# Antibody substitutions against a sialate O-acetylesterase domain-containing protein

An aspartate in a loop of the target, a sialate O-acetylesterase domain-containing protein, is the landmark of this site: the starting antibody meets it with a salt bridge, hydrogen bonds and close packing. Nearby helices offer both nonpolar and charged side chains.

Target: MAGFLWWQGDKDRYNAAHSAMYGKNLVQLFKALRKEFNAPKAKMVVATLGQTDKDEATGNEKMIIDGMFAFGKAYPGEAAVVYTHPLSMGSSSNAHYGGNAKTYMNVGLGMGAAMVELLKGAK

Starting antibody Fv: VH: QVQLQQSGPRLVRPSQTLSLTCAISGDSVSTFGVLWNWIRQSPSRGLEWLGYTGYLNDWRNDYAVSVKSRITVNPDTSRNQFTLQLNSVTPEDTALYYCARRAFTLPTQYWGQGTLVTVSS VL: QSALTQPASVSGSPGQSITISCTGTSSIKLSRKFVSWYQQHPDKAPKVLLYYDDERFSGVSSRFSGSKSGNTASLTISGLQAEDQADYHCSSESSDLRTVFGGGTKLTVL

A model of the two together, with the target as the first chain:
């Protein structure tokens, strides 16, 4: 069992309590997935929301992206975070990345690349 | 193992173009999510990022403002390498030049051996 | 002028701790960016020590630690050893994937 890929959090940015707990919820999720699939050595890759510019984020979006990076730091060599804003087309002004299928494909490729780096032992 | 091997001239005359090549082994220049960087180092300026080429959702290039008007970084997929072209050099471009691999989610981990380039008449 | 400010040199004795600072500008706000740290011995390329402000890279001793407060990041080396004598560079990467480096700090172990 190689690992888990997670790209979610768009709805959480509309709820301050969910946004504030996002990183802790990822920890709980990772532990549950390892247990559920009997995969105690499985890695995890979390992708950020493509519309979130990490340098400019505020409020709930900032809490979510900070929570994601905090999760990655809690599991060095076991989890990685992929910052997907550079992979998103039309990202800053369009909901659902303007319906751009290439954005979804590129995010998937980015997550895959990060998983490969984790499995090779790169950080 | 990823290895980067640099080549190019060590002496360049003022006003000429500085051209360096970085050959890649153990990886591909077209690997998704990898930035292929040029970085230089001098006693007066320390480490200075110059620019990259990389494949993300298309081929991208970006350059430091200080050299933007004079620099080009290109991939060469057929030879599995990437190049630096820096036009109209002056003695202030004298530096130790590195090529380097950065997975865009990580710091710059793999560096070439360095090429000391002197610009003088 | 470097985009990030580091002291030109620091020194310490074996067994002591030292701290190297890295300060951003008004336009490069380190409170909003991740900082990486590199060690460079003479005639060698830089080697990554820390990233994401305080994450040690694989194989890096726990004697190296990082922190960040406001616009200043810090690298702390505890239990100083002769082999720690080197140049140290901080860097930050922007959301548009550009990189800036500090001016570098020469550490001397006395």
């Amino acid at each position: 069992m190689a690992g888990f890929l997670w790209w979610q959090g768009d709805k959480d940015r509309y709820n301050a309590a969910h946004s504030a707990m996002y990183g802790k919820n990822l920890v709980q999720l990772f532990k549950a997935l390892r247990k559920e699939f009997n995969a105690p050595k499985a890695k995890m890759v979390v992708a950020t929301l493509g519309q979130t510019d990490k340098d400019e984020a505020t409020g709930n979006e900032k809490m979510i992206i900070d929570g994601m990076f905090a999760f990655g730091k809690a599991y060095p060599g076991e989890a990685a975070v992929v910052y997907t804003h550079p992979l998103s087309m039309g990202s800053s002004s369009n909901a659902h990345y303007g319906g751009n299928a290439k954005t979804y494909m590129n995010v998937g490729l980015g997550m895959g690349a990060a998983m490969v780096e984790l499995l090779k032992g790169a950080k | 193992q990823v290895q980067l091997q640099q080549s190019g001239p060590r002496l360049v005359r003022p006003s000429q173009t500085l051209s360096l090549t970085c050959a890649i082994s153990g990886d591909s220049v077209s690997t998704f999510g990898v930035l292929w960087n040029w970085i230089r180092q001098s006693p007066s300026r320390g480490l200075e990022w110059l620019g990259y080429t990389g494949y993300l959702n298309d081929w991208r290039n970006d350059y430091a403002v200080s050299v933007k008007s004079r620099i080009t970084v290109n991939p060469d997929t057929s030879r599995n390498q990437f190049t630096l072209q820096l036009n109209s050099v002056t003695p202030e471009d004298t530096a130790l030049y590195y090529c380097a691999r950065r997975a865009f989610t990580l710091p710059t981990q793999y560096w070439g051996q360095g090429t000391l380039v002197t610009v003088s008449s | 002028q470097s985009a990030l400010t580091q002291p030109a040199s620091v020194s310490g004795s074996p067994g002591q701790s030292i701290t190297i600072s890295c300060t951003g500008t008004s336009s490069i706000k380190l409170s909003r960016k991740f900082v990486s740290w590199y060690q460079q011995h003479p005639d060698k390329a830089p080697k990554v020590l820390l990233y994401y402000d305080d994450e040690r890279f694989s194989g890096v001793s726990s004697r190296f630690s990082g922190s960040k407060s406001g616009n200043t990041a810090s690298l702390t080396i505890s239990g100083l050893q002769a082999e720690d004598q080197a140049d140290y560079h901080c860097s930050s990467e922007s959301s548009d994937l550009r990189t800036v480096f500090g001016g570098g700090t020469k550490l001397t172990v006395l």

Every structure and change in binding described here comes from prediction, not measurement. Numbering runs sequentially along each chain. Each mutant is made from the incumbent, the best design so far, and its substitutions carry forward only if it takes that place.

## Mutant 1

Light-chain E55, in CDR-L2, grazes target K73 and P76. Is the interaction likely to be reinforced by E to V at position 55?

Result: Yes, likely reinforced, and this becomes the incumbent. The valine and light-chain Y52 both gain packing against target K73. Lysine's long hydrocarbon stem probably suits a nonpolar neighbor.

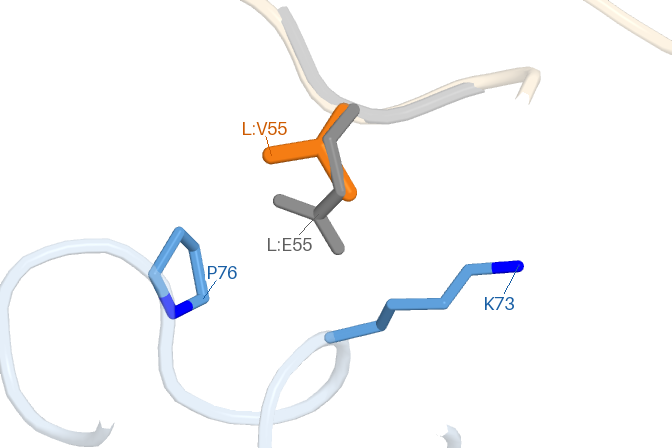
Light-chain E to V at position 55, with the old side chain gray, the new one orange, and target K73 and P76 blue. Dashes in these pictures mark polar contacts in a single prediction; a bond that most other predictions lack is treated as absent in the text.

## Mutant 2

Light-chain F34, in CDR-L1, rests against target F69. How does a mutant with F to V at position 34 fare against the incumbent?

Result: It is predicted to fare worse. Valine, probably too short, finds no lasting contact. Light-chain R32 also loses its backbone bond at target A57, and light-chain Y52 its packing against target K73.

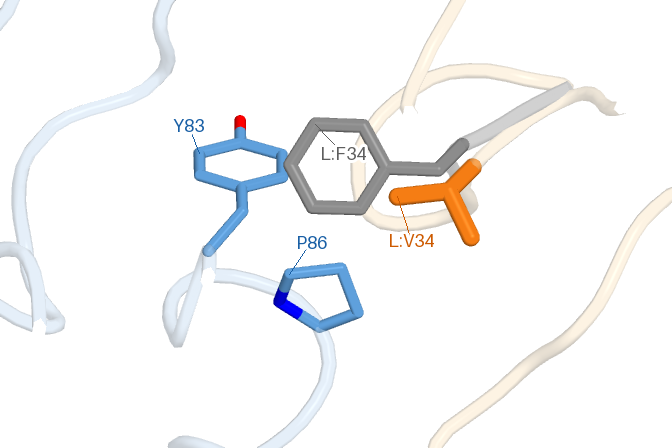
Light-chain F to V at position 34 with target Y83 and P86, the old binder overlaid on the new pose.

## Mutant 3

Light-chain Y52 touches target F69 and K73. In CDR-L3, light-chain S95 hydrogen-bonds to target D53 and D55, and light-chain L97 contacts target P86. Is binding impaired by combining Y to N at position 52, S to R at position 95 and L to I at position 97?

Result: Yes, predicted binding is severely impaired. No reliable bound arrangement emerges. Arginine may crowd the serine's niche, but no substitution can be blamed individually.

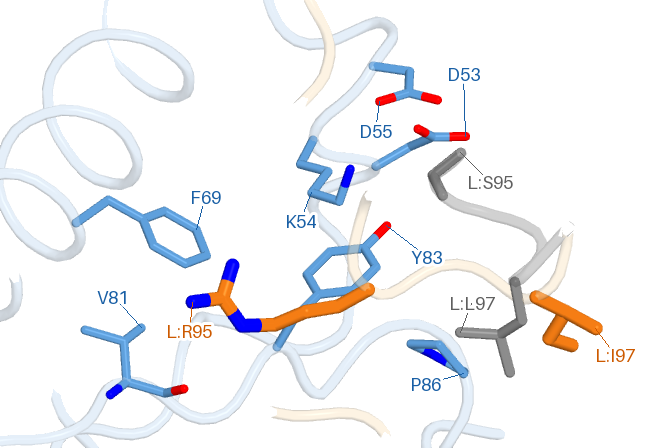
Light-chain S to R at position 95 and L to I at position 97, overlaid on the earlier pose with target D53, D55, Y83 and P86.

## Mutant 4

True or false: F to S at light-chain position 34, replacing the ring against target F69, makes binding less tight than the incumbent's.

Result: True, it is predicted to bind less tightly. Like valine, serine keeps no stable contact, suggesting that reaching target F69 takes a large side chain.

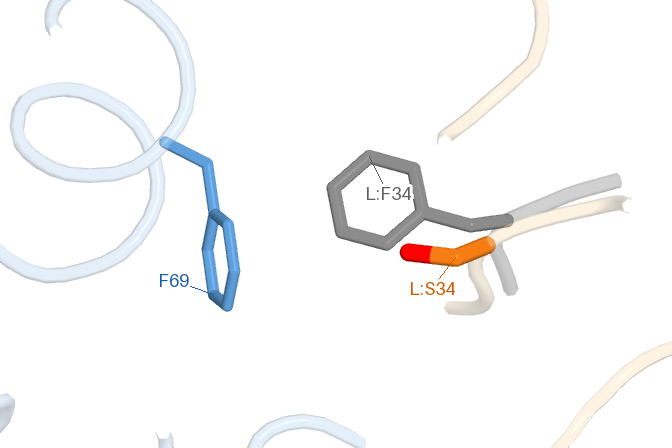
Light-chain F to S at position 34, with target F69.

## Mutant 5

Light-chain R32, in CDR-L1, hydrogen-bonds to the target backbone at D55 and A57. Is R to K at position 32 likely to reinforce the interaction?

Result: No, it is likely left as is. Lysine only brushes target K54, D55 and E56, so arginine's bonds apparently add little.

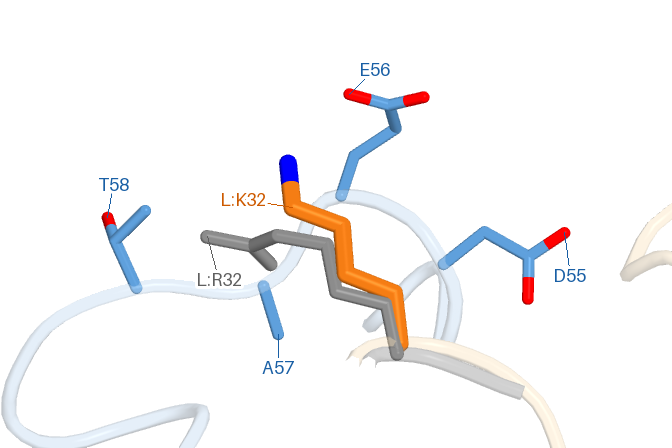
Light-chain R to K at position 32, with target D55, E56 and A57.

## Mutant 6

Heavy-chain N57, in CDR-H2, lightly touches target M89, K102 and N106. How does N to S at position 57 fare?

Result: About equally, by prediction. Serine hydrogen-bonds to target N106, perhaps merely replacing a bond to water.

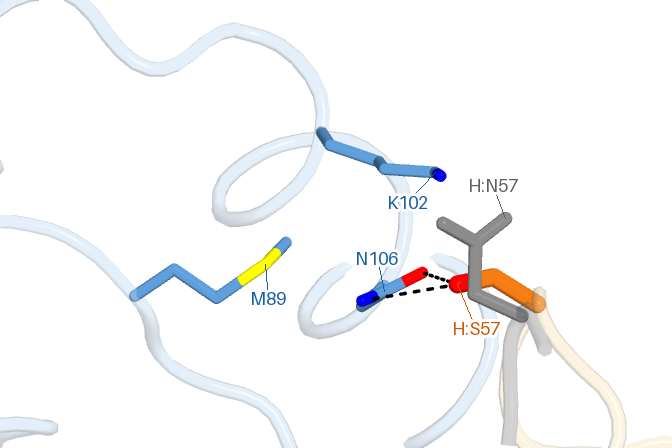
Heavy-chain N to S at position 57, with target M89, K102 and N106.

## Mutant 7

Light-chain D54, in CDR-L2, forms a salt bridge with target K73. Is binding impaired by D to E at position 54?

Result: No, predicted binding is preserved. Glutamate keeps the bridge and adds packing against that lysine, whose flexibility probably accommodates either acid.

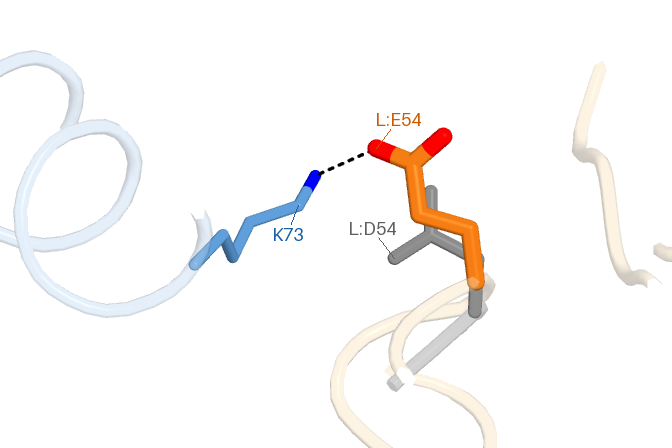
Light-chain D to E at position 54, with target K73.

## Mutant 8

Heavy-chain F32, in CDR-H1, lies against target L87, N106, L109 and G110. Heavy-chain N57 grazes target N106, and light-chain L97 contacts target P86. True or false: F to N at position 32, N to D at position 57 and L to V at position 97 together loosen binding.

Result: True, modelled binding is far weaker. The antibody sits differently: the asparagine skims target L109, the aspartate meets target M105, and the valine loses contact. Lost nonpolar packing is a plausible cause, though the substitutions' effects cannot be separated.

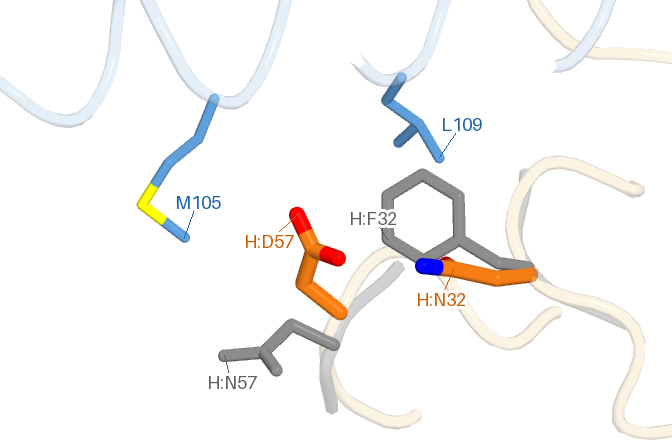
Heavy-chain F to N at position 32 and N to D at position 57 with target M105 and L109, the old binder overlaid on the new pose.

## Mutant 9

Heavy-chain L56, in CDR-H2, leans on target L87. Is the interaction likely to be reinforced by L to Q at position 56?

Result: No, likely unchanged. Glutamine still packs there, so leucine seems dispensable. New contacts elsewhere, including a salt bridge from heavy-chain R101 to target E117, bring no net gain.

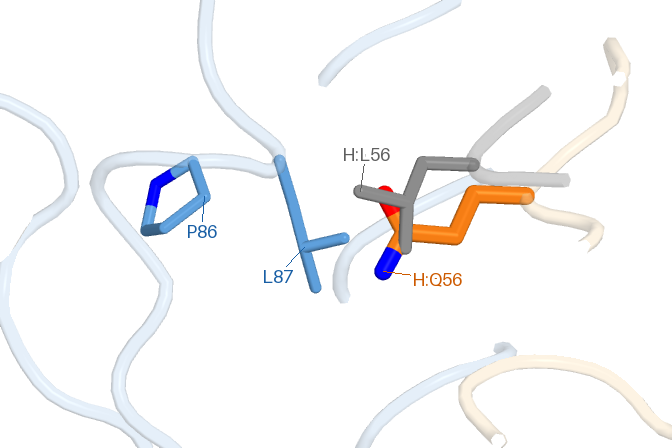
Heavy-chain L to Q at position 56, with target P86 and L87.

## Mutant 10

Light-chain K33, in CDR-L1, lies against target D55 and forms a salt bridge with it. How does K to Y at position 33 compare with the incumbent?

Result: It is expected to fare worse. Tyrosine keeps the packing, but the bridge disappears, as does the bond from light-chain R32 to target A57. This acidic loop probably favors the positive charge.

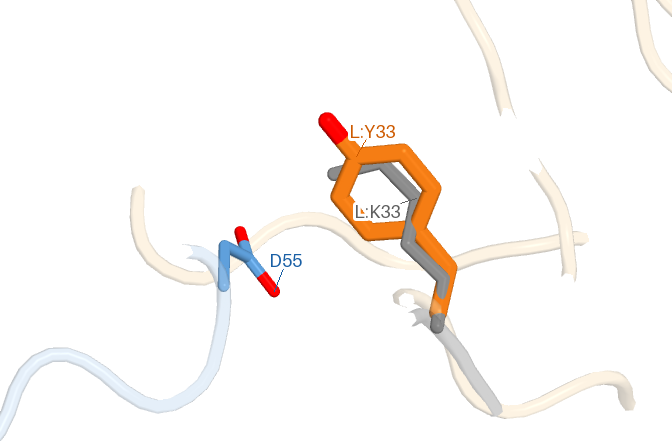
Light-chain K to Y at position 33, with target D55.

## Mutant 11

Heavy-chain N57 brushes target N106, light-chain Y52 contacts target F69 and K73, and light-chain S95 bonds to target D53 and D55. Is binding impaired by N to L at position 57, Y to D at position 52 and S to N at position 95 together?

Result: Yes, greatly impaired in the prediction. The pose is too uncertain to interpret, though losing both the ring and serine's compact hydroxyl could be responsible.

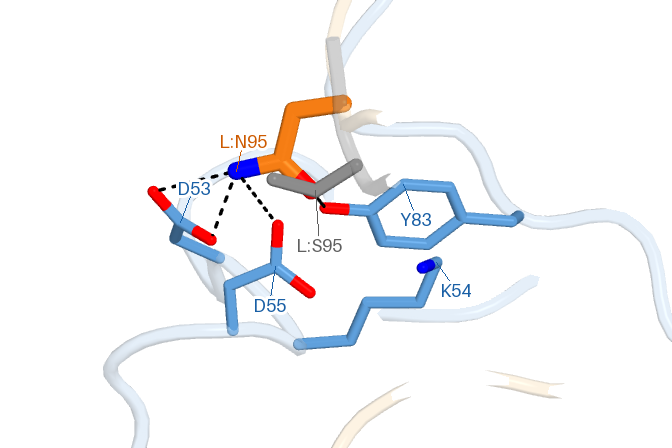
Light-chain S to N at position 95, with target D53, D55 and Y83.

## Mutant 12

Light-chain S94, in CDR-L3, scarcely reaches target K54 and D55. True or false: S to E at position 94 weakens binding.

Result: False; computed binding is roughly equal. Glutamate finds no steady partner. Its neighbors lose backbone bonds to target K54 and D55, perhaps offset by heavy-chain gains at target V82, G110 and E117.

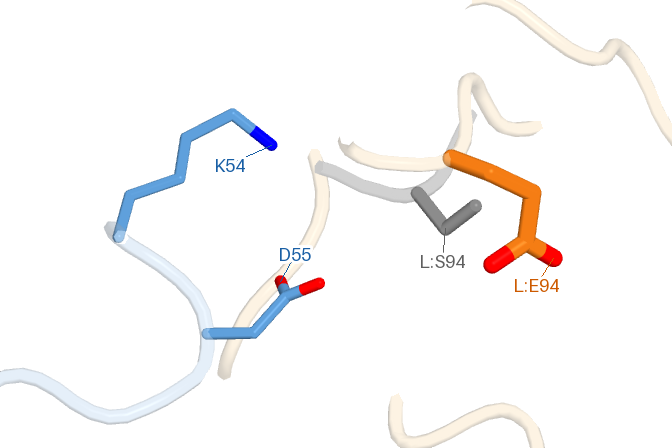
Light-chain S to E at position 94, with target K54 and D55.

## Mutant 13

Heavy-chain L56 contacts target L87, light-chain Y52 meets target F69 and K73, and light-chain S94 grazes target K54 and D55. Are L to R at position 56, Y to F at position 52 and S to N at position 94 together likely to reinforce the interaction?

Result: No, it is likely undermined, although heavy-chain R101 gains a bridge to target E117. The new arginine and asparagine keep their predecessors' contacts, while phenylalanine holds target K73 but loses F69. That loss may matter, but it is not tested alone.

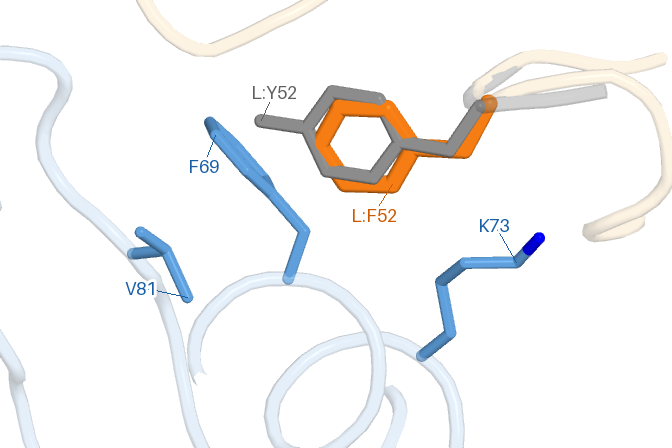
Light-chain Y to F at position 52, with target F69, K73 and V81.

## Mutant 14

Heavy-chain N57 makes only glancing contact with target M89, K102 and N106. How does N to G at position 57 fare?

Result: It is predicted to fare better and becomes the incumbent. A backbone hydrogen bond forms with target K102. Glycine may permit a loop shape that asparagine and serine disfavor.

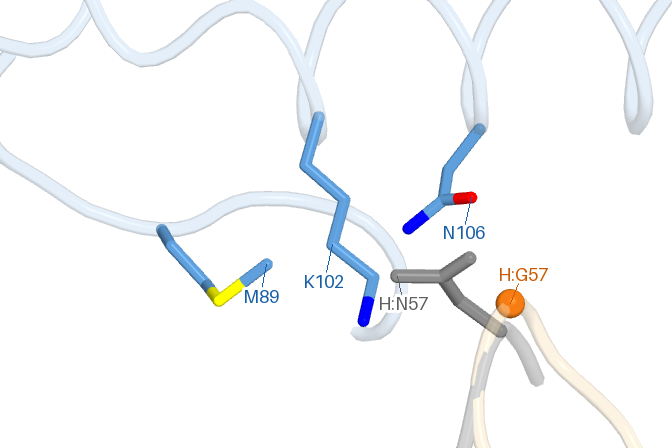
Heavy-chain N to G at position 57, with target M89, K102 and N106.

## Mutant 15

In CDR-H3, heavy-chain A103 has no regular target partner, and heavy-chain L106 touches target K123. Light-chain S94 skims target K54 and D55. Is binding impaired by combining A to F at position 103, L to I at position 106 and S to T at position 94?

Result: Not at all; predicted binding is enhanced, and all three enter the incumbent. Phenylalanine covers target A113, A114 and E117, isoleucine makes no lasting contact, and threonine remains peripheral. Some contacts lapse, including the bond from heavy-chain G57 to target K102. The helix's small alanines plausibly leave room for a ring, but the gain belongs to the set.

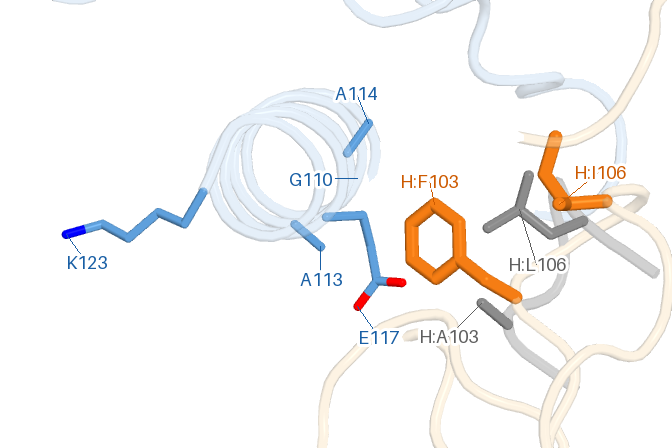
Heavy-chain A to F at position 103 and L to I at position 106, with target A113, A114, E117 and K123.

## Mutant 16

Heavy-chain L56 rests on target L87, heavy-chain G57 brushes target K102 and N106, and light-chain S95 bonds to target D53 and D55. True or false: L to D at position 56, G to F at position 57 and S to M at position 95 together loosen binding.

Result: True, it is predicted to bind far less tightly, with no dependable pose. Methionine cannot reproduce serine's hydrogen bonds, though either heavy-chain substitution could also contribute.

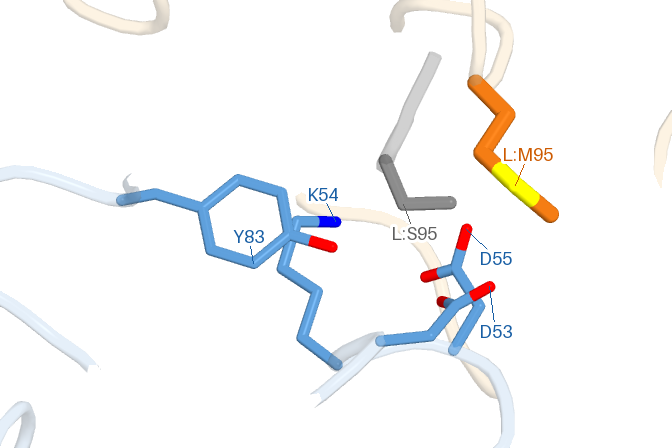
Light-chain S to M at position 95, with target D53, D55 and Y83.

## Mutant 17

Heavy-chain F103 lies across target A113, A114 and E117. Is the interaction likely to be reinforced by F to H at position 103?

Result: No, likely undermined. Histidine keeps only target E117, and neighboring contacts rearrange. The smaller, more polar ring probably suits the alanines less well.

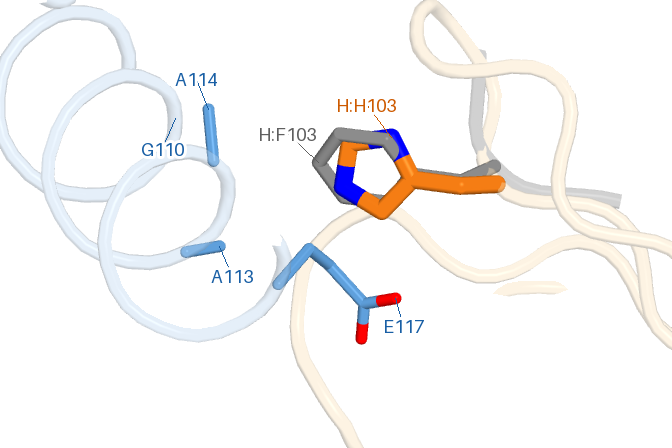
Heavy-chain F to H at position 103, with target A113, A114 and E117.

## What the predictions favor

The best design is mutant 15, predicted to bind far better than the start. It carries light-chain V55 and T94 with heavy-chain G57, F103 and I106.

Final antibody Fv: VH: QVQLQQSGPRLVRPSQTLSLTCAISGDSVSTFGVLWNWIRQSPSRGLEWLGYTGYLGDWRNDYAVSVKSRITVNPDTSRNQFTLQLNSVTPEDTALYYCARRFFTIPTQYWGQGTLVTVSS VL: QSALTQPASVSGSPGQSITISCTGTSSIKLSRKFVSWYQQHPDKAPKVLLYYDDVRFSGVSSRFSGSKSGNTASLTISGLQAEDQADYHCSSETSDLRTVFGGGTKLTVL

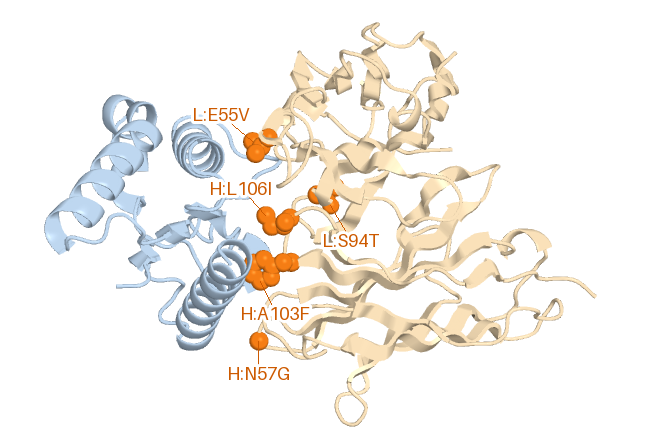
The final complex, target pale blue and binder pale orange, with side chains that differ from the start as orange spheres.

At the target's D53 and D55 loop, the predictions favor a positive charge at light-chain 33 and a small hydroxyl at light-chain 95. Every mutant replacing that serine fares far worse, although each carries other substitutions. Around target F69 and K73, they favor aromatic rings at light-chain 34 and probably 52, either acid at 54, and a compact nonpolar residue at 55.

Along the helix from target N106 to E117, they favor phenylalanine at heavy-chain 103 and, less certainly, 32, with glycine at heavy-chain 57 nearby. Heavy-chain 56 and light-chain 32 and 94 tolerate some change. The predictions argue against shrinking the interface rings or making them polar, removing the charge paired with target D55, and adding bulk at light-chain 95.